The target was tRNA 5-methylaminomethyl-2-thiouridine synthase from Bradyrhizobium.

Target sequence: MPRYYFHFEGQQPHTDTTGESLLDDEAAWREAVRLSRDVEHALRPGDSWTLSVFDGTEPVFVLAMVTRRFR

Starting minibinder sequence: HRRLLSKEEILRLAAEYGLTVDAAAMPADDPGEEWVLQRVGQKELNTAAVEEFLDRLEEAARERGMSAADIVEQLRQ

Modelled complex:
């Protein structure tokens, strides 16, 4: 199984030196979403936050959390 | 009642900008404010594409009288 690394950027940056073995990119996306939920309570309206996901050393995707005012 | 944007329409709009999207309601401190937290995924972060997508989504939602809660509900199924 591929080994994925999850790097946090923004207000609480963190470099993942451990990684996690996951089935595929779709599983990595679900894990990125799960990780984002751990930090969403720290976000305030107007803030943003990013998480970069790598398969080994190859970038796969970036998950950004952004807030948008609708009223 | 205007026809609301469907989940499929929102996802199709996001795909025009190369984005994967998921959303949740964002609590606000001020009464009457509505915010949406959106999780946006793409192969390489393009801030301009993200902002343009969000502008287009907001405009389309306003045209249909959709609230923040309506957007979140559509994306949930």
């Amino acid at each position: 199984m591929p080994r994925y690394y999850f790097h946090f950027e923004g207000q609480q940056p963190h470099t993942d030196t451990t990684g996690e073995s996951l089935l595929d990119d779709e599983a990595a996306w679900r894990e990125a979403v799960r990780l984002s939920r751990d930090v969403e309570h720290a976000l305030r309206p107007g803030d943003s936050w990013t998480l970069s996901v790598f398969d080994g050393t190859e970038p796969v995707f970036v998950l950004a959390m952004v807030t948008r005012r609708f009223r | 009642h205007r026809r609301l944007l469907s989940k499929e329409e929102i996802l199709r709009l996001a795909a025009e900008y190369g984005l994967t999207v998921d959303a949740a309601a964002m609590p606000a401190d001020d009464p009457g404010e509505e915010w949406v937290l959106q999780r946006v995924g793409q192969k390489e972060l393009n801030t301009a594409a993200v902002e343009e997508f969000l502008d287009r989504l907001e405009e389309a939602a306003r045209e249909r009288g959709m609230s923040a809660a309506d957007i979140v509900e559509q994306l949930r199924q």

Every structure here was a computed model of target and binder, and every outcome was predicted from those models rather than measured.

## Gln38 to Phe

The first variant changed Gln38 to Phe in the binder's second strand, and was expected to enhance affinity greatly. Glutamine had offered only a backbone hydrogen bond to target Val66. Phenylalanine kept that bond and laid its ring against target Arg68 and Phe70, which probably outweighed contacts lost at target Trp29 and Arg71. This became the parent sequence.

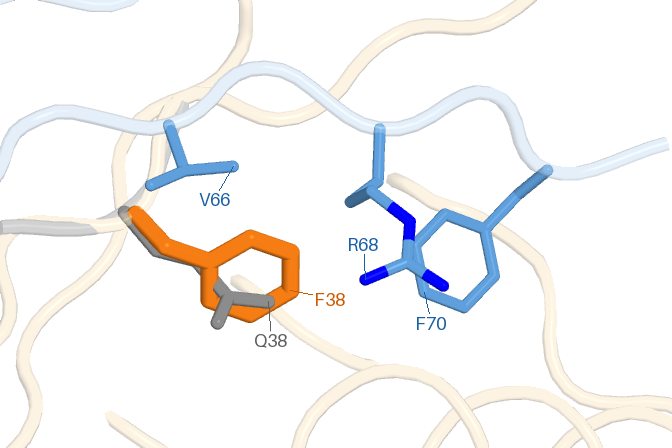
Binder Gln38 to Phe, with the old side chain in gray, the new one in orange, and target Val66, Arg68 and Phe70 in blue. Throughout, dashed lines are the polar contacts of just the one model drawn; some don't hold up in repeat predictions, and the text doesn't count them.

## Ala61 to Ile

Ala61 to Ile, in the binder's second helix, was predicted to be neutral. Alanine had only grazed target Phe70, whereas isoleucine rested against it. The extra packing brought no evident benefit, and alanine stayed.

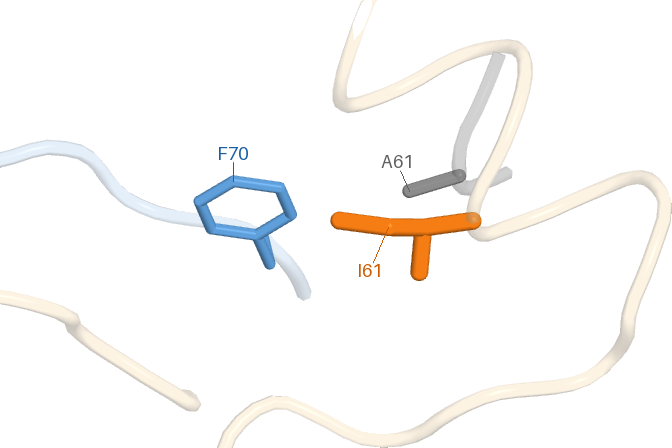
Binder Ala61 to Ile, beside target Phe70.

## Trp35 to Tyr

Back on the binder's second strand, Trp35 to Tyr was predicted to be tolerated, without gain. Tryptophan had spanned target Pro45, Gly46, Thr67, Arg68 and Arg69, while tyrosine reached only Pro45 and Arg69. A smaller aromatic ring apparently sufficed, but the parent sequence kept tryptophan.

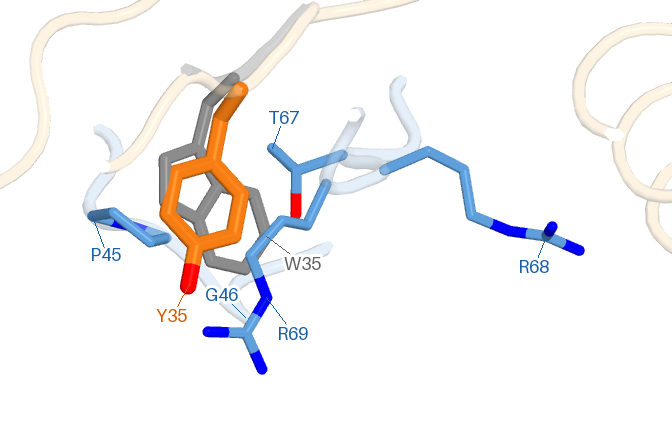
Binder Trp35 to Tyr, with target Pro45, Gly46, Thr67, Arg68 and Arg69.

## Trp35 to Leu and Phe38 to Ala

Changing binder Trp35 to Leu and Phe38 to Ala together was expected to reduce affinity sharply. Leucine touched only target Pro45 and Arg69, and alanine kept the backbone bond to target Val66 but gave up Arg68 and Phe70. Binder Met26 also lost its packing. Stripping both rings from the strand probably left too little surface buried, though their shares of the loss could not be separated. Both mutations were dropped.

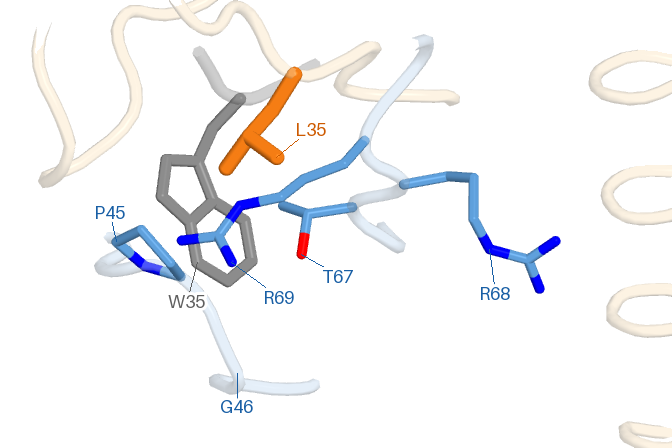
Binder Trp35 to Leu, with target Pro45, Gly46, Thr67, Arg68 and Arg69.

## Glu33 to Ile

In a binder loop, Glu33 to Ile left predicted affinity about the same. Glutamate's salt bridge to target Arg69 disappeared, and isoleucine found no lasting partner. Either the bridge mattered little or new packing by binder Leu37 and Arg39 made up for it. The mutation was not kept.

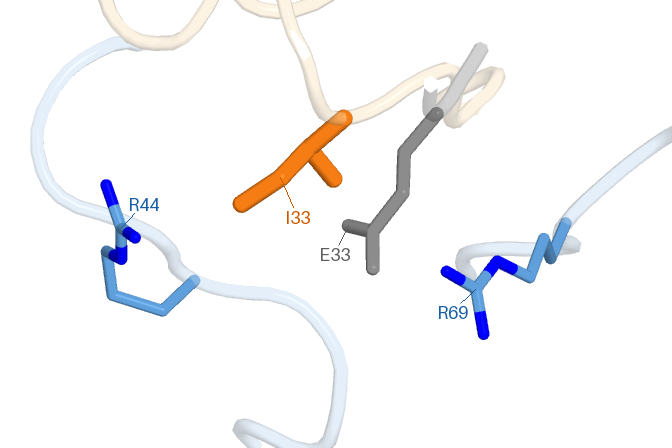
Binder Glu33 to Ile, near target Arg44 and Arg69.

## Leu45 to Tyr

Leu45 to Tyr, in the loop after the binder's second strand, was predicted to be damaging. Both side chains lay against target Val62, and binder Leu57 and Ala61 even gained contact with target Phe70, so the contacts did not explain the loss. Leucine remained.

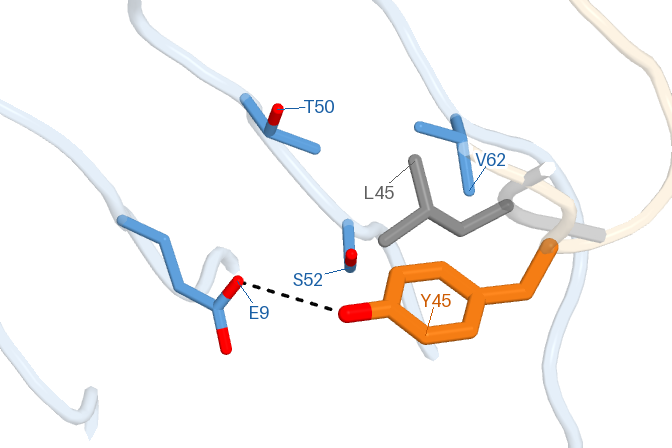
Binder Leu45 to Tyr, among target Glu9, Thr50, Ser52 and Val62.

## Gln42 to Met

Gln42 to Met, in the binder's second strand, was predicted to be advantageous. Glutamine had held target Val62 through a backbone hydrogen bond alone. Methionine preserved the bond and also packed against the valine, suggesting that a flexible, nonpolar side chain suited this hydrophobic spot better than an amide. The variant became the parent sequence.

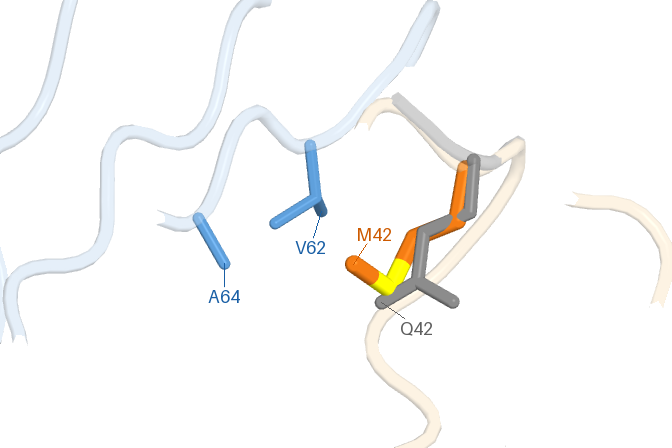
Binder Gln42 to Met, beside target Val62 and Ala64.

## Asp29 to Glu

Essentially no change in affinity was expected from Asp29 to Glu in a binder loop. Aspartate had formed a salt bridge with target Arg44, which the longer glutamate failed to maintain despite its identical charge. Here was another loop salt bridge that seemed dispensable. The parent sequence stood.

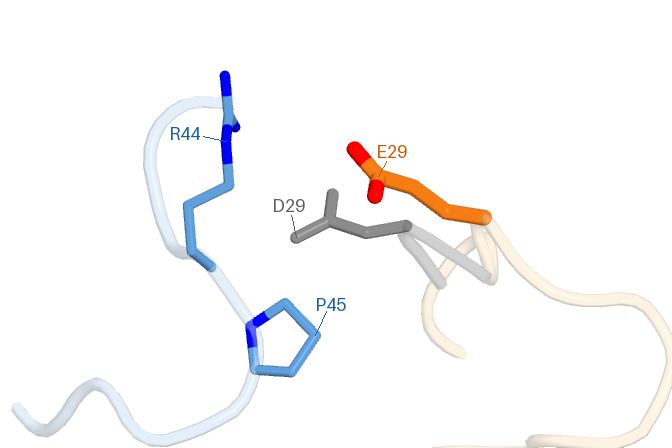
Binder Asp29 to Glu, near target Arg44 and Pro45.

## Trp35 to Asp

The binder strand mutation Trp35 to Asp was expected to reduce affinity. Aspartate gained a salt bridge to target Arg69 but surrendered tryptophan's broad coverage of the target's loop and strand. The backbone bond between binder Glu34 and target Phe70 went too. A charge pair was apparently a poor substitute for an aromatic face, and the variant was discarded.

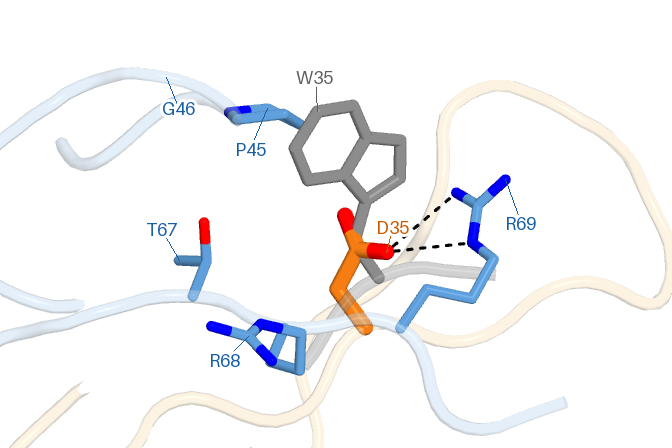
Binder Trp35 to Asp, with target Pro45, Gly46, Thr67, Arg68 and Arg69.

## Met42 to Ile

Further along that binder strand, Met42 to Ile was predicted to be damaging. The backbone bond to target Val62 survived, but the side-chain packing did not. Being nonpolar was evidently not enough: the shorter, branched isoleucine probably lacked methionine's reach. Methionine was retained.

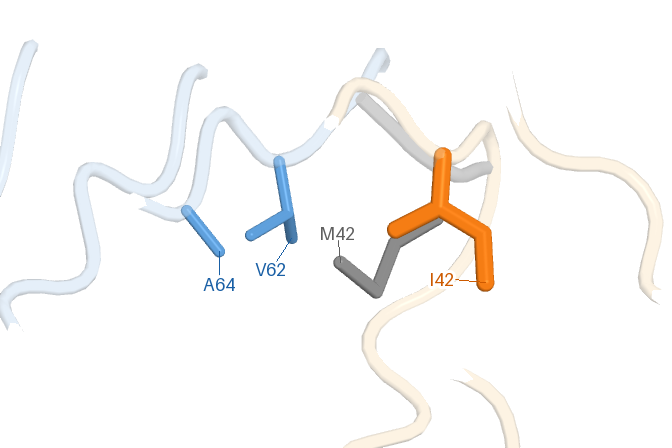
Binder Met42 to Ile, beside target Val62 and Ala64.

## Val40 to Asn and Lys43 to Gly

The next variant paired Val40 to Asn in the binder's strand with Lys43 to Gly in the following loop, and was predicted to be severely damaging. Valine's backbone pairing with target Ala64 gave way to hydrogen bonds from asparagine to the backbone of target Val62 and Ala64. Glycine, like lysine before it, hardly met the target.

Between them, binder Met42 left target Val62 for Glu26 and Trp29, and binder Glu44 took over the backbone bond to Val62. This suggested that the strand pairing had slipped, although neither mutation could be blamed alone. Neither was kept.

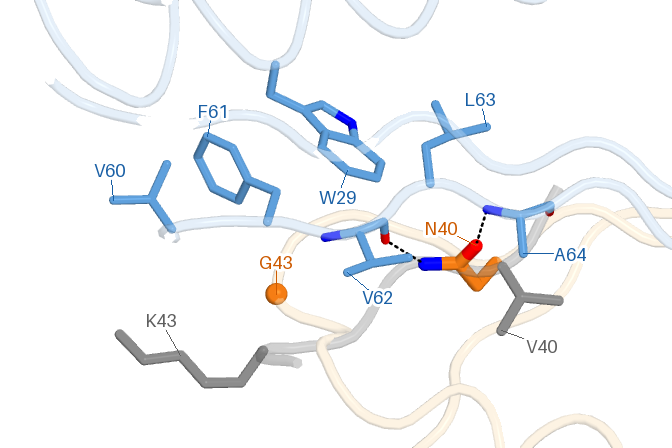
Binder Val40 to Asn and Lys43 to Gly, with target Trp29 and Val60 through Ala64.

## Val40 to Ile and Glu58 to Gln

Val40 to Ile in the binder's strand, combined with Glu58 to Gln in its second helix, was expected to enhance affinity. Isoleucine preserved the backbone bond to target Ala64. Glutamate had simply rested on target Phe70, whereas glutamine also packed against target Arg68 and hydrogen-bonded to it and to the backbone of Arg69. Binder Glu34 regained its hold on target Arg71.

An amide can donate hydrogen bonds as a carboxylate cannot, which may have helped, but the mutations were never tried separately. Both entered the parent sequence.

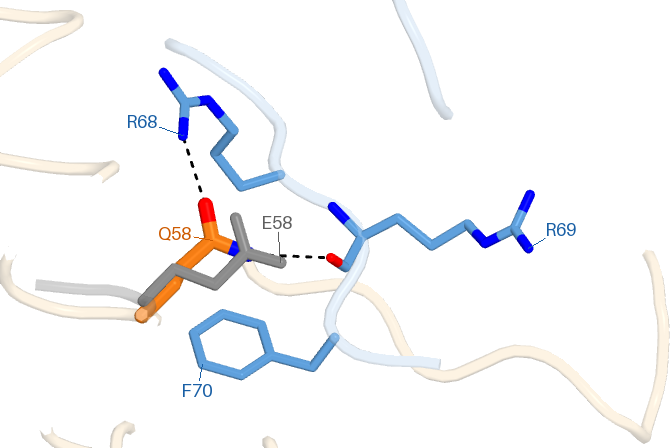
Binder Glu58 to Gln, with target Arg68, Arg69 and Phe70.

## Glu51 to Gln

Glu51 to Gln, also in the binder's second helix, was predicted to make little difference. Glutamine kept the existing backbone hydrogen bond with target Arg68 and added a side-chain bond. Perhaps that arginine was already well supplied with partners. Glutamate stayed.

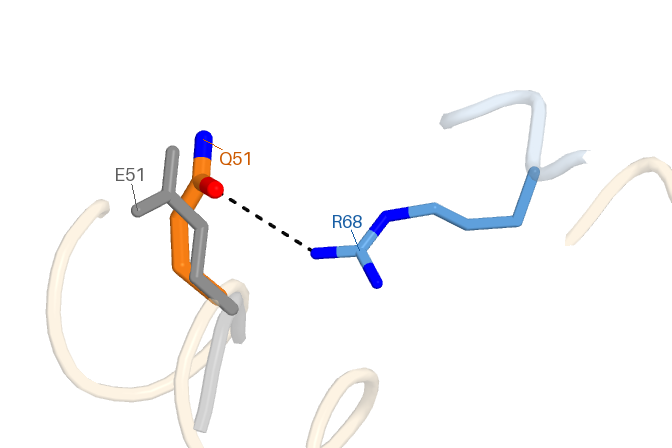
Binder Glu51 to Gln, beside target Arg68.

## Gly32 to Asp

The binder loop mutation Gly32 to Asp was predicted to be tolerated, with no advantage. Both residues merely brushed target Arg71, and the added negative charge formed no salt bridge. The parent sequence was unchanged.

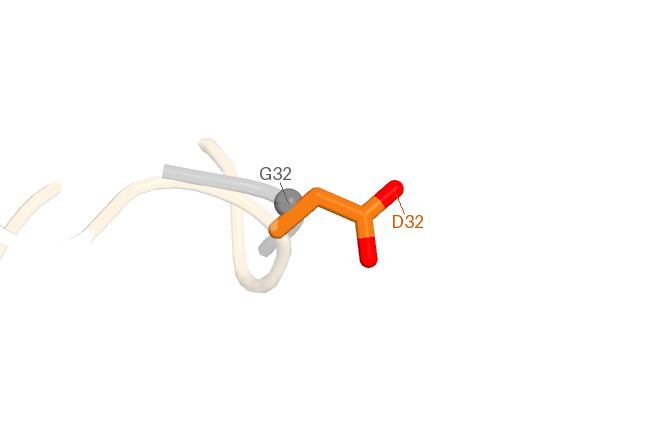
Binder Gly32 to Asp, with no target residue near enough to be drawn.

## Val36 to Leu and Ile71 to Val

Affinity was expected to hold steady with Val36 to Leu in the binder's strand and Ile71 to Val in its third helix. Both positions still touched target Phe70, and position 36 kept its backbone bond to target Arg68. The packing around that ring seemed to accommodate one side chain growing as another shrank. The pair was not adopted.

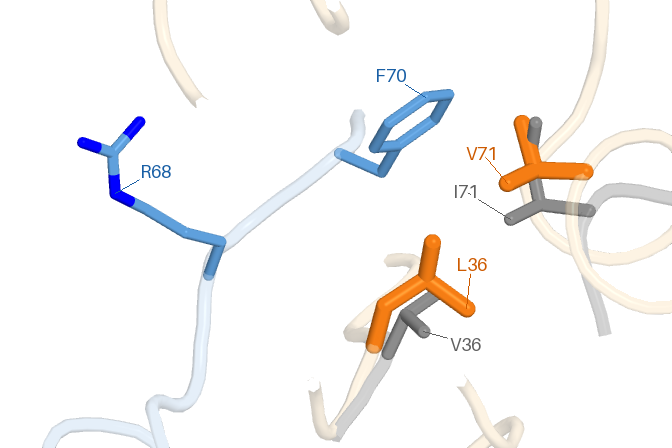
Binder Val36 to Leu and Ile71 to Val, with target Arg68 and Phe70.

## Met26 to Leu and Gly41 to Ser

Met26 to Leu in a binder loop, together with Gly41 to Ser in the strand, was predicted to be advantageous. Leucine kept methionine's contacts with target Pro45 and Thr67 but released Leu43 and Arg44. Serine settled against target Trp29, which glycine had scarcely reached.

Elsewhere, binder Glu44 met target Pro59, and binder Arg39 no longer sat near the like charge of target Arg37. New packing and reduced repulsion may both have contributed, with neither mutation isolated as the cause. Both were carried forward.

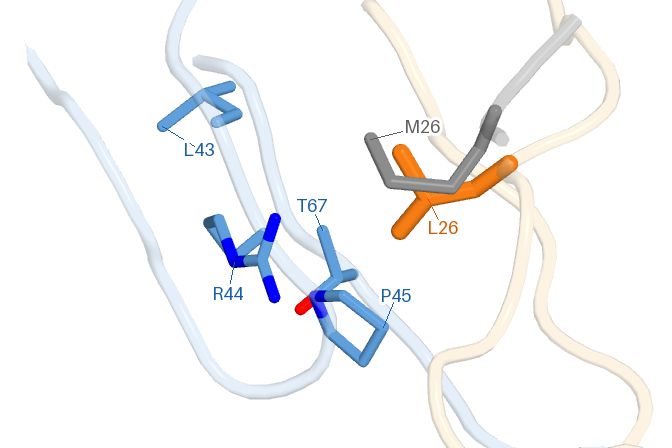
Binder Met26 to Leu, with target Leu43, Arg44, Pro45 and Thr67.

## Leu54 to Glu

In the binder's second helix, Leu54 to Glu was predicted to be neutral. Leucine had lain against target Val66 and Arg68. Glutamate lost the valine but stayed on the arginine and formed a salt bridge with it, while binder Phe38 picked up target Val66 and binder Gln58 lost its packing on target Arg68. These exchanges seemed to cancel, and leucine was kept.

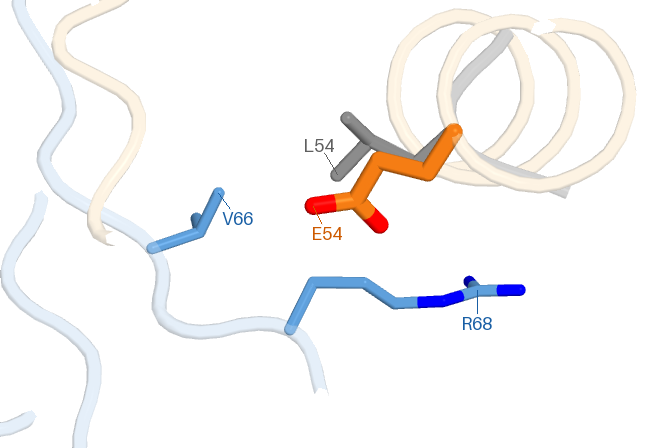
Binder Leu54 to Glu, beside target Val66 and Arg68.

## Trp35 to Leu

On its own, the binder strand mutation Trp35 to Leu was expected to reduce affinity greatly. Leucine held target Pro45 and Arg69 but lost Gly46, Thr67 and Arg68. Binder Leu26 and Met42 also lost packing, and binder Glu34 lost its backbone bond to target Arg71.

The tolerated tyrosine had touched the same target residues as leucine, albeit in an earlier parent sequence, so those contacts alone did not explain the difference. A flat aromatic ring may have supported this region in a way that leucine could not. Tryptophan stayed.

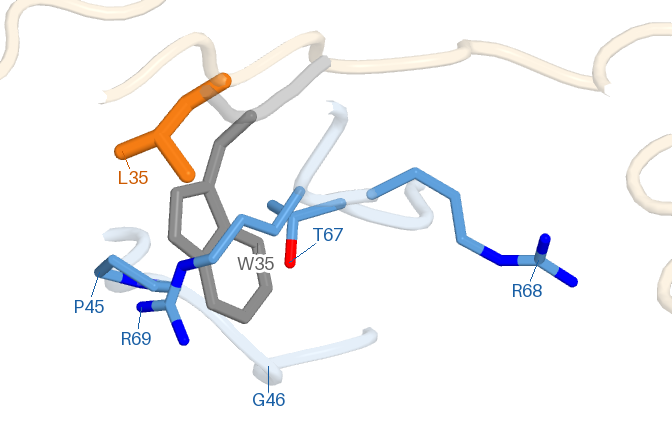
Binder Trp35 to Leu, with target Pro45, Gly46, Thr67, Arg68 and Arg69.

## The resulting design

The best design overall carried Met26 to Leu, Gln38 to Phe, Val40 to Ile, Gly41 to Ser, Gln42 to Met and Glu58 to Gln. Together they were expected to enhance affinity greatly over the start, and the interface was modeled with confidence.

Final sequence: HRRLLSKEEILRLAAEYGLTVDAAALPADDPGEEWVLFRISMKELNTAAVEEFLDRLQEAARERGMSAADIVEQLRQ

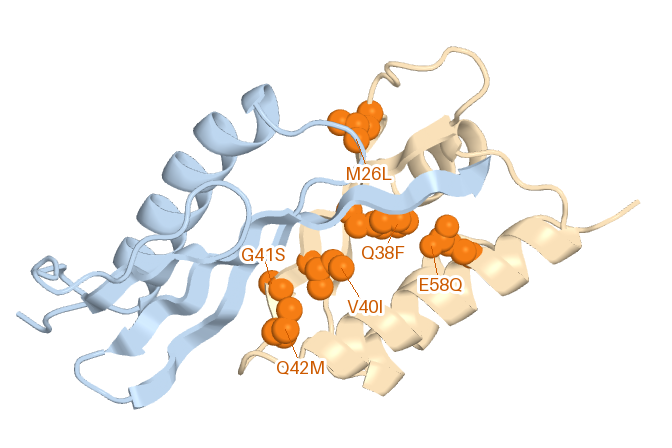
The final complex, with the target in pale blue, the binder in pale orange, and side chains that differ from the start as orange spheres.

## What the target wanted

The predictions favored a binder strand, from Glu34 to Met42, paired backbone to backbone with the target strand between Val62 and Arg71. Along it, they favored an aromatic residue at binder position 35, tryptophan or tyrosine, against target Pro45 and Arg69. They also preferred phenylalanine at 38, against target Arg68 and Phe70, and a long, flexible, nonpolar methionine at 42, against target Val62.

Around that strand, nonpolar binder residues at 36 and 71 flanked target Phe70, while binder Arg39 and Asp55 formed salt bridges with target Glu40 and Arg68, respectively. Binder Ile40 with Gln58, and Leu26 with Ser41, were favored as pairs. Salt bridges from binder loop positions 29 and 33 appeared individually optional, and further polar links to target Arg68 from positions 51 or 54 brought no predicted gain.

The predictions argued against leucine or aspartate at binder position 35, isoleucine at 42 and tyrosine at 45. They strongly disfavored removing the rings at 35 and 38 together, and combining asparagine at 40 with glycine at 43, which disturbed the modeled strand pairing.